Biochemist: The target is a DM2 domain-containing protein, with this sequence: MSLETIQSELTALRSEVKALTKLIRKVKAKQDDPDGTKAAERAKNNGFNRKQNISDKLRAFINLPAGESISRSEVTKAITKYITDNGLKHPDNGRVLIMDEKLRDLLQPGDVQVTFLNLQKFLSPHYVKA

The starting design is a 67-residue minibinder: GIREEVEDFLEDIEEVVDEDNIEDFFEFSYYMLRFEEILEDGKNVEEELQELYDDLVDFYEILLKQQ

Computed backbone of the complex, before any changes:
Amino acid sequence: MSLETIQSELTALRSEVKALTKLIRKVKAKQDDPDGTKAAERAKNNGFNRKQNISDKLRAFINLPAGESISRSEVTKAITKYITDNGLKHPDNGRVLIMDEKLRDLLQPGDVQVTFLNLQKFLSPHYVKA
Amino acid sequence: GIREEVEDFLEDIEEVVDEDNIEDFFEFSYYMLRFEEILEDGKNVEEELQELYDDLVDFYEILLKQQ
């Protein structure tokens, strides 16, 4: 048995272990919380859903009243609504966002193409640490 | 270790998250960013990755309910 054959078999074994891990996650999720209610309850105070302070720029962008806190989830909904209402999804690739002047001023992306995948990186400076 | 487990889990979640469900996709992107920030910060990495893993479990269970 060659080293190349052994390496190939190790790769296949790793792939099989990954497939089993994926299956175990699905079985455990269905067994532990078949309707997702327990997960939703635990999630209410996680980092995505807990309320926190935001920058004055973001506050003005979403019209959040002074002194109020807001979650990343709620900011995301507000930004998504803005994108939809202003038609700011790229027509050829819905993952890519068109930067109008307001979004460019808020996100400060420079030459980087902004997508739904990297949007949180540009929003991150606007969340004020507790 | 926990770093590889979180990375693999994010890959698994990416396969089930619906890109047309923008809110779920944004939540997924937040967990991706959090993974990167934990590694860049370098403080309490194992503890922070375990907390991220637990949040990923909850997110995944919610996503599977939608299917």
């Amino acid at each position: 048995m060659s080293l190349e054959t052994i390496q190939s078999e190790l790769t296949a074994l790793r792939s099989e272990v990954k497939a089993l891990t994926k299956l175990i996650r699905k079985v455990k999720a269905k067994q532990d919380d078949p309707d997702g209610t327990k997960a939703a309850e635990r999630a209410k105070n996680n980092g995505f859903n807990r309320k926190q302070n935001i920058s004055d720029k973001l506050r003005a962008f979403i019209n959040l009243p002074a002194g109020e806190s807001i979650s990343r989830s709620e900011v995301t909904k507000a930004i998504t609504k803005y994108i939809t209402d202003n038609g700011l999804k790229h027509p050829d690739n819905g993952r890519v966002l068109i930067m109008d002047e307001k979004l460019r001023d808020l996100l400060q992306p420079g030459d980087v193409q902004v997508t739904f995948l990297n949007l949180q990186k540009f929003l991150s400076p606007h969340y004020v640490k507790a | 270790g926990i770093r590889e487990e979180v990375e693999d889990f994010l890959e698994d979640i990416e396969e089930v998250v619906d890109e047309d469900n923008i809110e779920d996709f944004f939540e997924f992107s937040y967990y991706m960013l959090r993974f990167e920030e934990i590694l860049e910060d370098g403080k309490n990495v194992e503890e922070e990755l375990q907390e991220l893993y637990d949040d990923l479990v909850d997110f995944y269970e919610i996503l599977l309910k939608q299917q």

Where do they meet?

Structural biologist: Mainly along the binder's second helix, which lies against target Phe48, Thr76, Phe116, Leu117 and Gln120. Binder carboxylates pair with basic target residues around this patch, including Lys18, Lys22, Arg42 and Arg95. All structures and binding changes here are computed, not measured. We compare each mutant with the template, meaning the best design so far, and every swap is in the binder.

Biochemist: What happens with Asp8 to Leu, Glu15 to Ile, Phe26 to Tyr and Ile62 to Val?

Structural biologist: Predicted binding is about the same. The first helix gives up salt bridges to target Lys18 and Lys22, while Tyr26 keeps the old ring's packing and adds a hydrogen bond to target Thr80. Val62 meets the same target alanines as Ile62. Gains and losses may cancel, and the template stays.

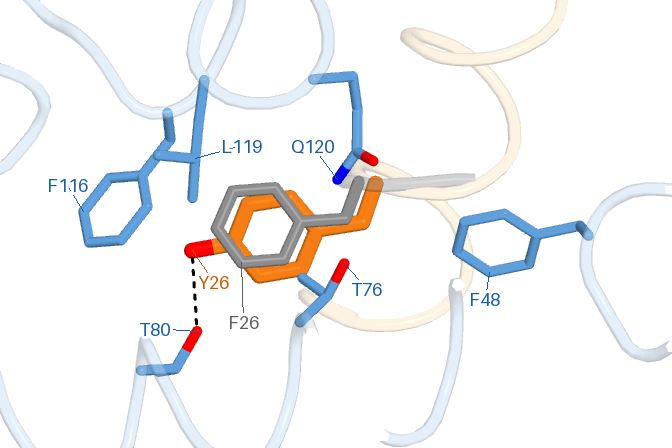
Phe26 to Tyr near target Thr76, Thr80 and Phe116, with the old side chain gray, the new one orange and target residues blue. Here and below, any dashes link polar atoms that lie close in one sampled model; only those that persist from model to model count as bonds in the text.

Biochemist: And Asp8 to Asn alone?

Structural biologist: It is predicted to bind much as before. The neutral amide only grazes target Lys18, where the aspartate made a salt bridge, so that charge pair seems dispensable.

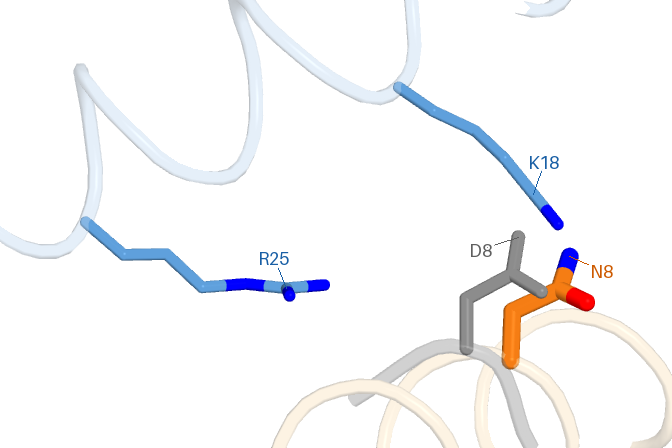
Asp8 to Asn, with target Lys18 and Arg25.

Biochemist: How about Phe9 to Ala, Ile22 to Phe, Phe26 to Met and Glu27 to Gln?

Structural biologist: Again, predicted binding hardly moves. Ala9 lets go of target Arg25, but in the second helix Phe22 extends to target Lys89 and Met26 adds contact with target Gln120. Gln27 rests on target Phe48 as the glutamate did. None is carried forward.

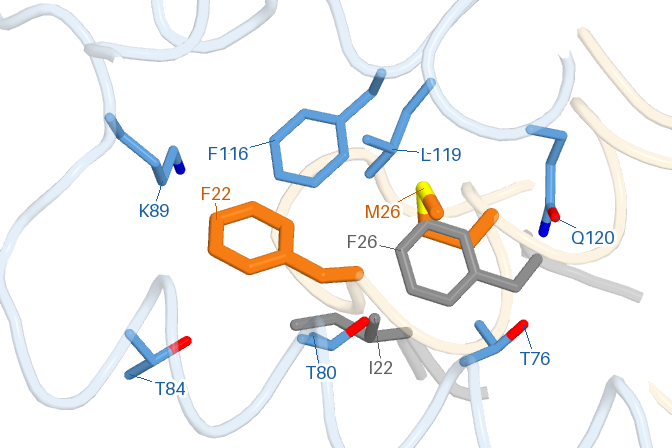
Phe26 to Met and Ile22 to Phe, with target Thr76, Lys89, Phe116 and Gln120.

Biochemist: What about Ile22 to Phe and Glu27 to Gln, with Ser29 to Gln and Ile62 to Lys?

Structural biologist: This mutant is predicted to bind far worse, with no reliable placement on the target. The first two swaps were tolerated in the previous combination, so suspicion falls on the others. Gln29 might crowd target Leu117, and Lys62 brings charge where isoleucine lay against target Ala39 and Ala40.

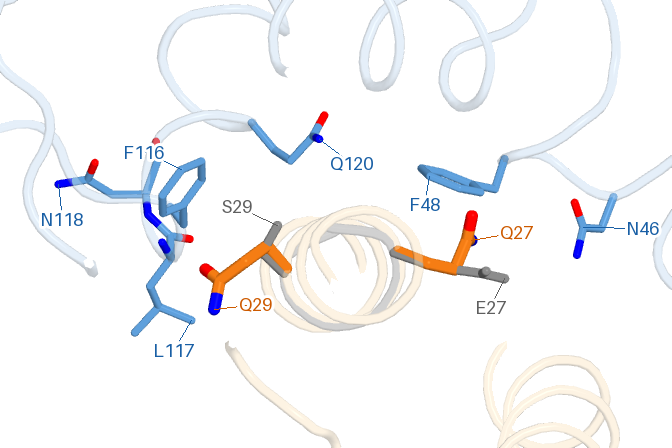
Ser29 to Gln and Glu27 to Gln, overlaid on the template's pose near target Phe48 and Leu117.

Biochemist: What does Phe26 to Ala do?

Structural biologist: It is predicted to bind better, and becomes the template. The ring, in the middle of the second helix, touched target Thr76, Phe116 and Leu119; of those, alanine keeps only Thr76. Elsewhere, binder Glu11 and Glu23 gain salt bridges to target Lys18 and Lys77. Perhaps a small side chain lets the helix settle more comfortably, despite burying less surface itself.

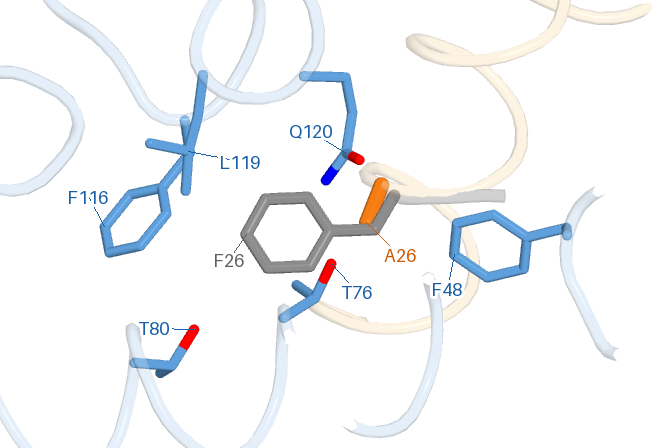
Phe26 to Ala, with target Thr76, Phe116 and Leu119.

Biochemist: On that template, Asp41 to Glu?

Structural biologist: Predicted binding is essentially unchanged, so the template holds. The charge is conserved, and neither side chain makes lasting contact with the target from this spot in the second helix.

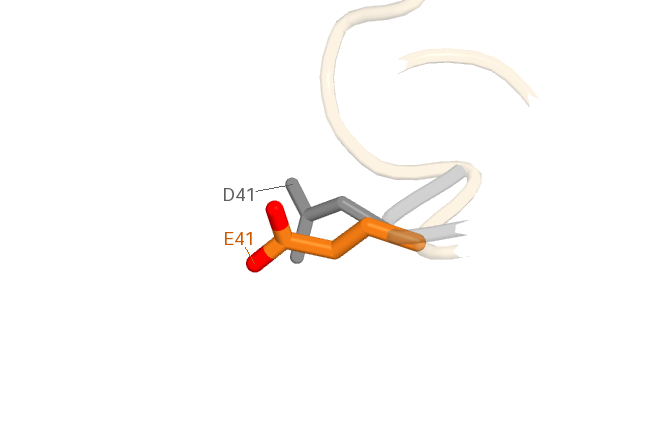
Asp41 to Glu, with no target residue near enough to draw.

Biochemist: And Phe9 to Tyr?

Structural biologist: That is neutral in the prediction too. Either ring lies against target Arg25 from the first helix, and the added hydroxyl finds no new partner.

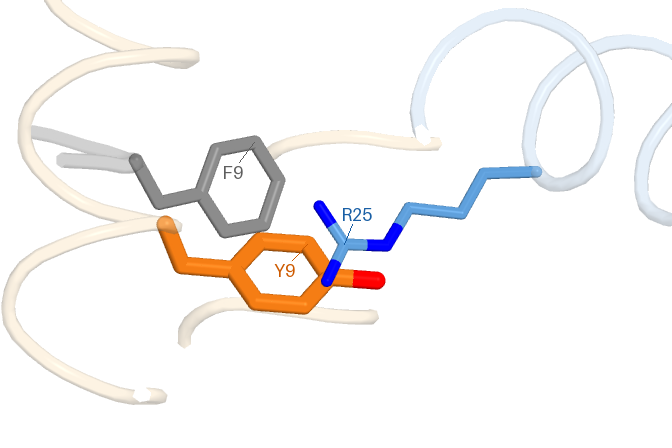
Phe9 to Tyr beside target Arg25.

Biochemist: Suppose Phe9 to Tyr and Asp41 to Glu come together with Phe25 to Tyr and Glu27 to Gln?

Structural biologist: The combination is predicted to bind far better, and all four swaps enter the template. Tyr25 and Gln27 keep their predecessors' contacts with target Leu117 and Phe48. The gains lie nearby: binder Glu19 reaches target Leu117, Asp20 pairs with target Arg95, and Ala26 meets target Gln120.

Since Tyr9 and Glu41 did little alone, Tyr25, Gln27 or some cooperation among the swaps is the likelier cause. An uncharged amide may suit the target's Phe48 ring better than a carboxylate, but no mutant isolates that change.

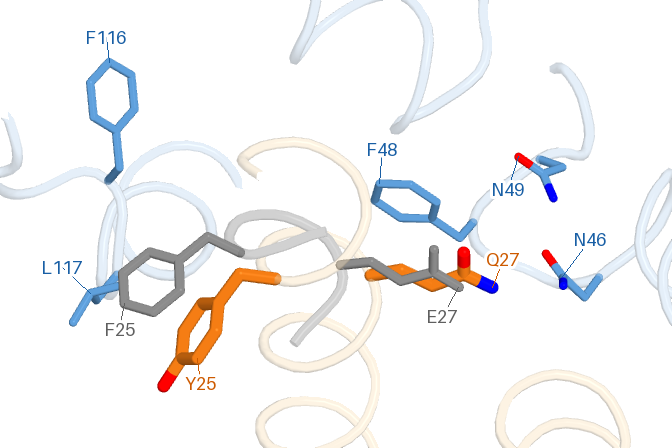
Glu27 to Gln and Phe25 to Tyr, with target Phe48, Phe116 and Leu117.

Biochemist: What of Asp12 to Glu, Ile22 to Tyr, Leu33 to His and Glu61 to Ile?

Structural biologist: Predicted binding is much worse. Glu12 gains contact with target Lys22, and Ile61 with target Ala29, Asp33 and Ala39. But Tyr22 trades target Phe116 for Thr80, His33 loses target Gln120, and Ala26 parts from target Phe48 and Gln120. Added contacts at the edges apparently cannot make up for a disturbed center.

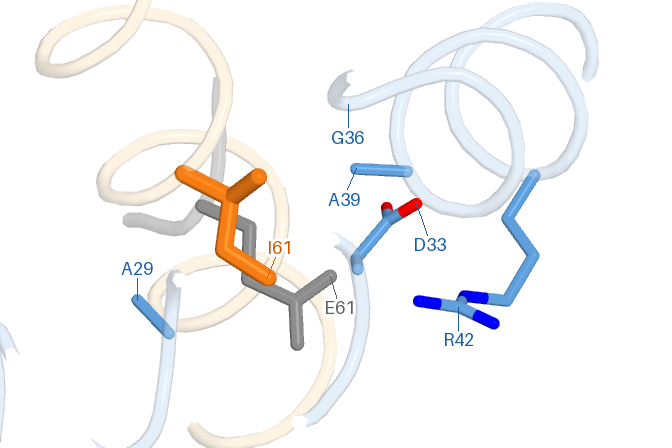
Glu61 to Ile, with target Ala29, Asp33 and Ala39.

Biochemist: And Ala26 to Lys, Leu33 to Glu, Glu37 to Asp and Tyr60 to Glu?

Structural biologist: That mutant is expected to bind far worse, and its position is uncertain. Ala26 nestled among target Phe48, Thr76 and Gln120, and Leu33 lay against target Gln120 and Lys121, so two packing positions now carry charge. The shorter Asp37 might also miss target Lys129, the glutamate's partner. Any of these could contribute.

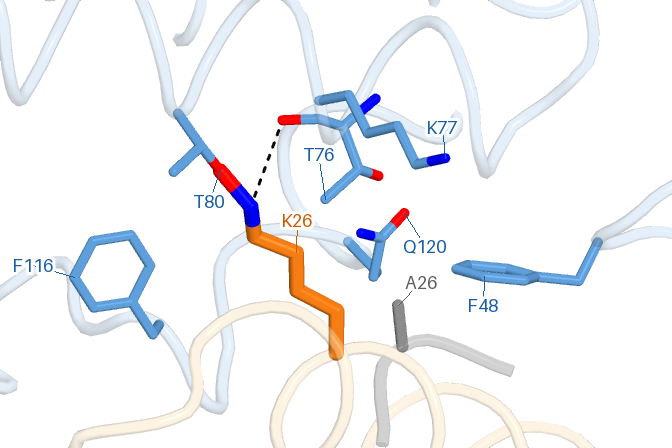
Ala26 to Lys, with target Phe48, Thr76 and Gln120.

Biochemist: How do Glu15 to Met, Glu19 to Asp, Glu23 to Gln and Glu61 to Leu fare?

Structural biologist: Together they are predicted to bind worse. Gln23 adds hydrogen bonds to target Ser73 and the backbone of target Lys77, Leu61 finds target Lys26 and Ala29, and Met15 stays free. However, Asp19 in the loop keeps the salt bridge to target Arg95 without reaching target Leu117, and binder Glu37 loses target Lys129. Those losses, or the removal of three negative charges opposite a basic surface, may outweigh the gains.

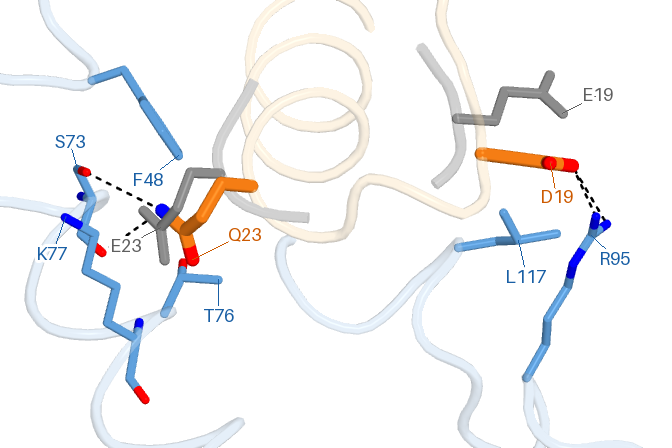
Glu23 to Gln and Glu19 to Asp, with target Ser73, Lys77, Arg95 and Leu117.

Biochemist: What about Ser29 to Pro, Tyr30 to His, Glu37 to Asp and Glu61 to Asp?

Structural biologist: Far worse binding is predicted, without a dependable pose. Ser29 touched target Gln120, and proline there would probably distort the main binding helix. Histidine also offers less surface than Tyr30, which covered target Gly47, Phe48 and Arg72. The four swaps' effects can't be separated.

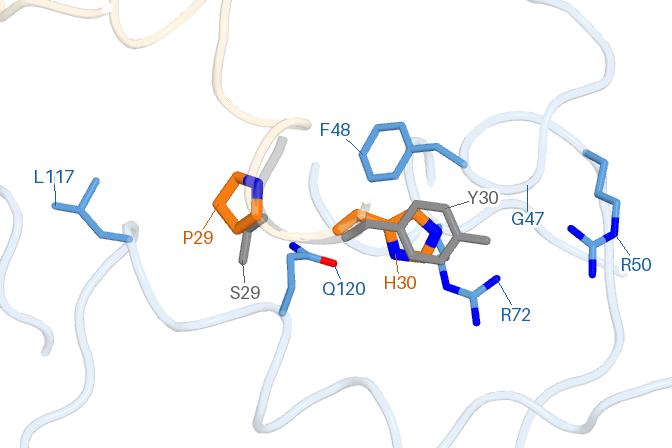
Tyr30 to His and Ser29 to Pro, overlaid on the template's pose near target Phe48, Arg72 and Gln120.

Biochemist: Take Tyr9 to Asp, Gln27 to Val, Tyr31 to Gln and Lys65 to Arg.

Structural biologist: This one is also predicted to bind much worse, and cannot be placed with confidence. Tyr9 and Lys65 had little or no target contact, whereas Gln27 lay on target Phe48 and Tyr31 hydrogen-bonded to target Asn46. Disrupting that pair is a plausible cause, though aspartate and valine are also poor helix formers.

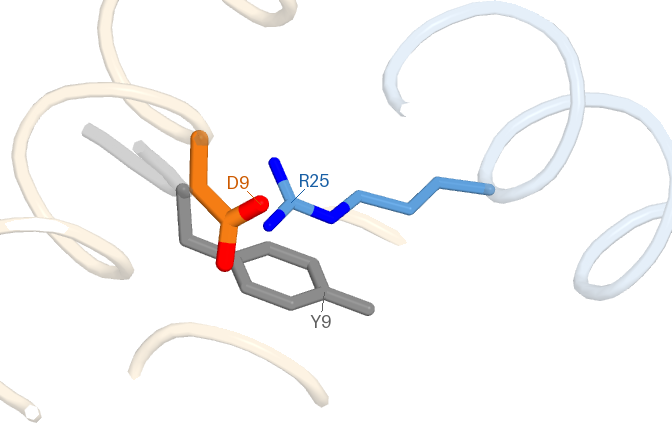
Tyr9 to Asp, overlaid on the template's pose near target Arg25.

Biochemist: And Gln27 to Tyr by itself?

Structural biologist: Predicted binding becomes far worse. Locally, tyrosine keeps target Phe48 and adds packing and a hydrogen bond with target Asn49. But binder Ala26 and Ser29 both lose target Gln120, and Glu19 loses target Leu117. I infer that the bulky ring makes its contacts by shifting the helix out of a better position.

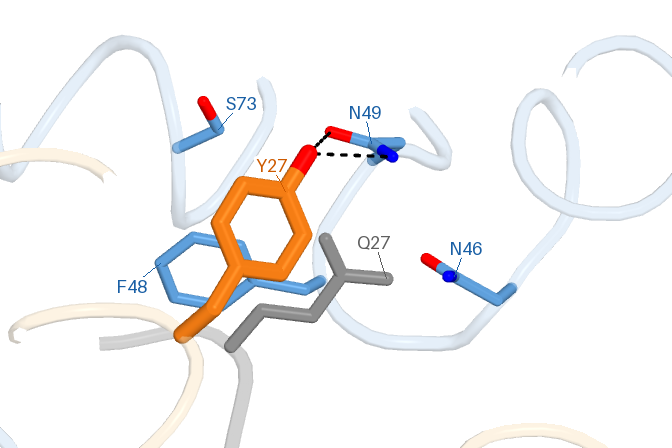
Gln27 to Tyr, with target Phe48 and Asn49.

Biochemist: What happens with Asp8 to Gln, Glu19 to Trp, Glu23 to Asp and Gln27 to Met?

Structural biologist: The mutant is predicted to bind far worse. Gln8 only brushes target Lys18, Asp23 pairs with target Lys77, and Met27 stays on target Phe48. Trp19 still touches target Arg95 and Leu117 but cannot form a salt bridge, and binder Asp20 loses its own. Binder Ile22 and Tyr25 change partners too. Leaving target Arg95 without either carboxylate may be an important cost.

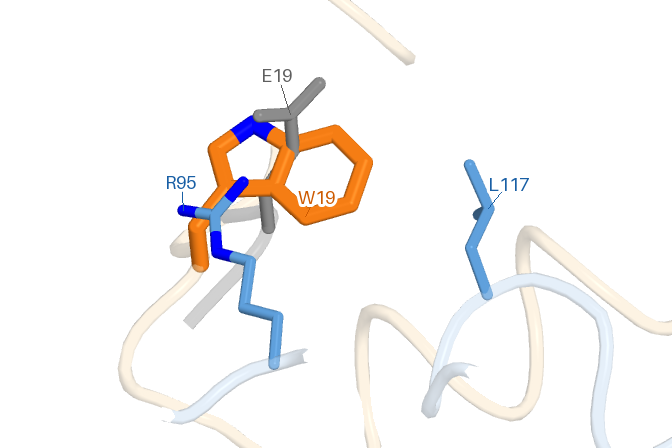
Glu19 to Trp, with target Arg95 and Leu117.

Biochemist: And Asp55 to Ser?

Structural biologist: Much worse binding is predicted, which its own contacts don't explain. From the third helix, Asp55 only skims target Asn46 and Gly47, and serine still skims the former. Farther off, binder Glu19 loses target Leu117 and Glu37 loses target Lys129, so the effect may be indirect, perhaps through charge or the binder's orientation.

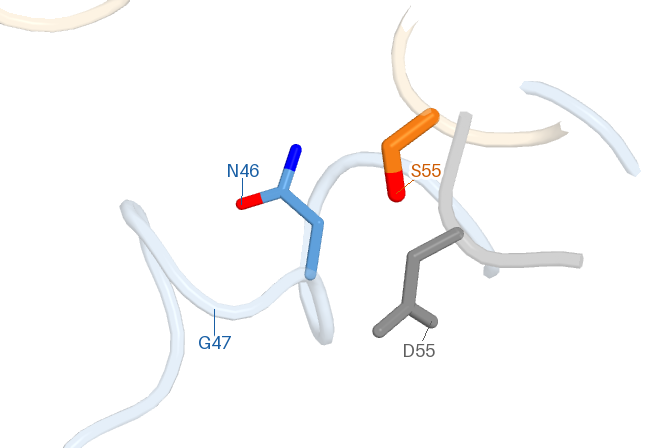
Asp55 to Ser, with target Asn46 and Gly47.

Biochemist: Which design comes out best overall?

Structural biologist: The template carrying Phe9 to Tyr, Phe25 to Tyr, Phe26 to Ala, Glu27 to Gln and Asp41 to Glu. It is predicted to bind far better than the start, with a confidently modelled interface.

Its sequence is: GIREEVEDYLEDIEEVVDEDNIEDYAQFSYYMLRFEEILEEGKNVEEELQELYDDLVDFYEILLKQQ

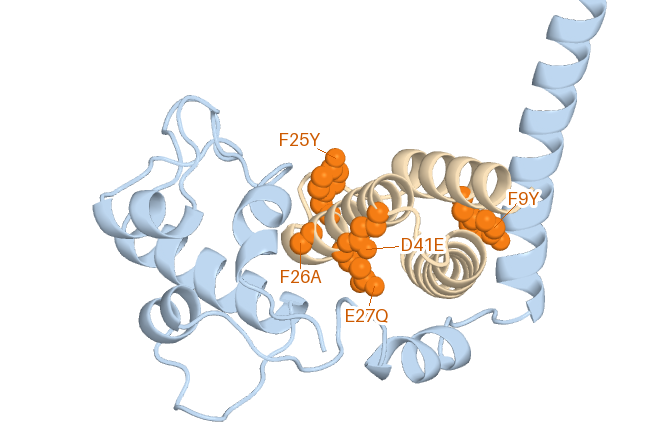
The final complex, with the target pale blue, the binder pale orange and side chains that differ from the start as orange spheres.

Biochemist: So what does this target want from a binder?

Structural biologist: The predictions favor a closely seated second helix, with small Ala26 facing target Phe48, Thr76 and Gln120, and Gln27 beside Phe48. Around them, the binder needs nonpolar or aromatic surface: Ile22 on target Phe116, Tyr25 on target Leu117, Tyr30 on target Phe48 and Arg72, and Leu33 on target Gln120 and Lys121. Binder Tyr31 adds a hydrogen bond to target Asn46.

At the rim they favor acidic side chains: Glu19 and Asp20 for target Arg95, Glu37 for target Lys129, and Asp58 for target Arg42. Binder Asp55 is worth keeping too, while the first helix appears more forgiving.

They argue against bulky rings at binder positions 26 and 27 and, less certainly because those swaps came in groups, against charge at 26 or 33, proline at 29, and stripping acids from the rim. A new local contact seems a poor trade when the helix shifts to make it.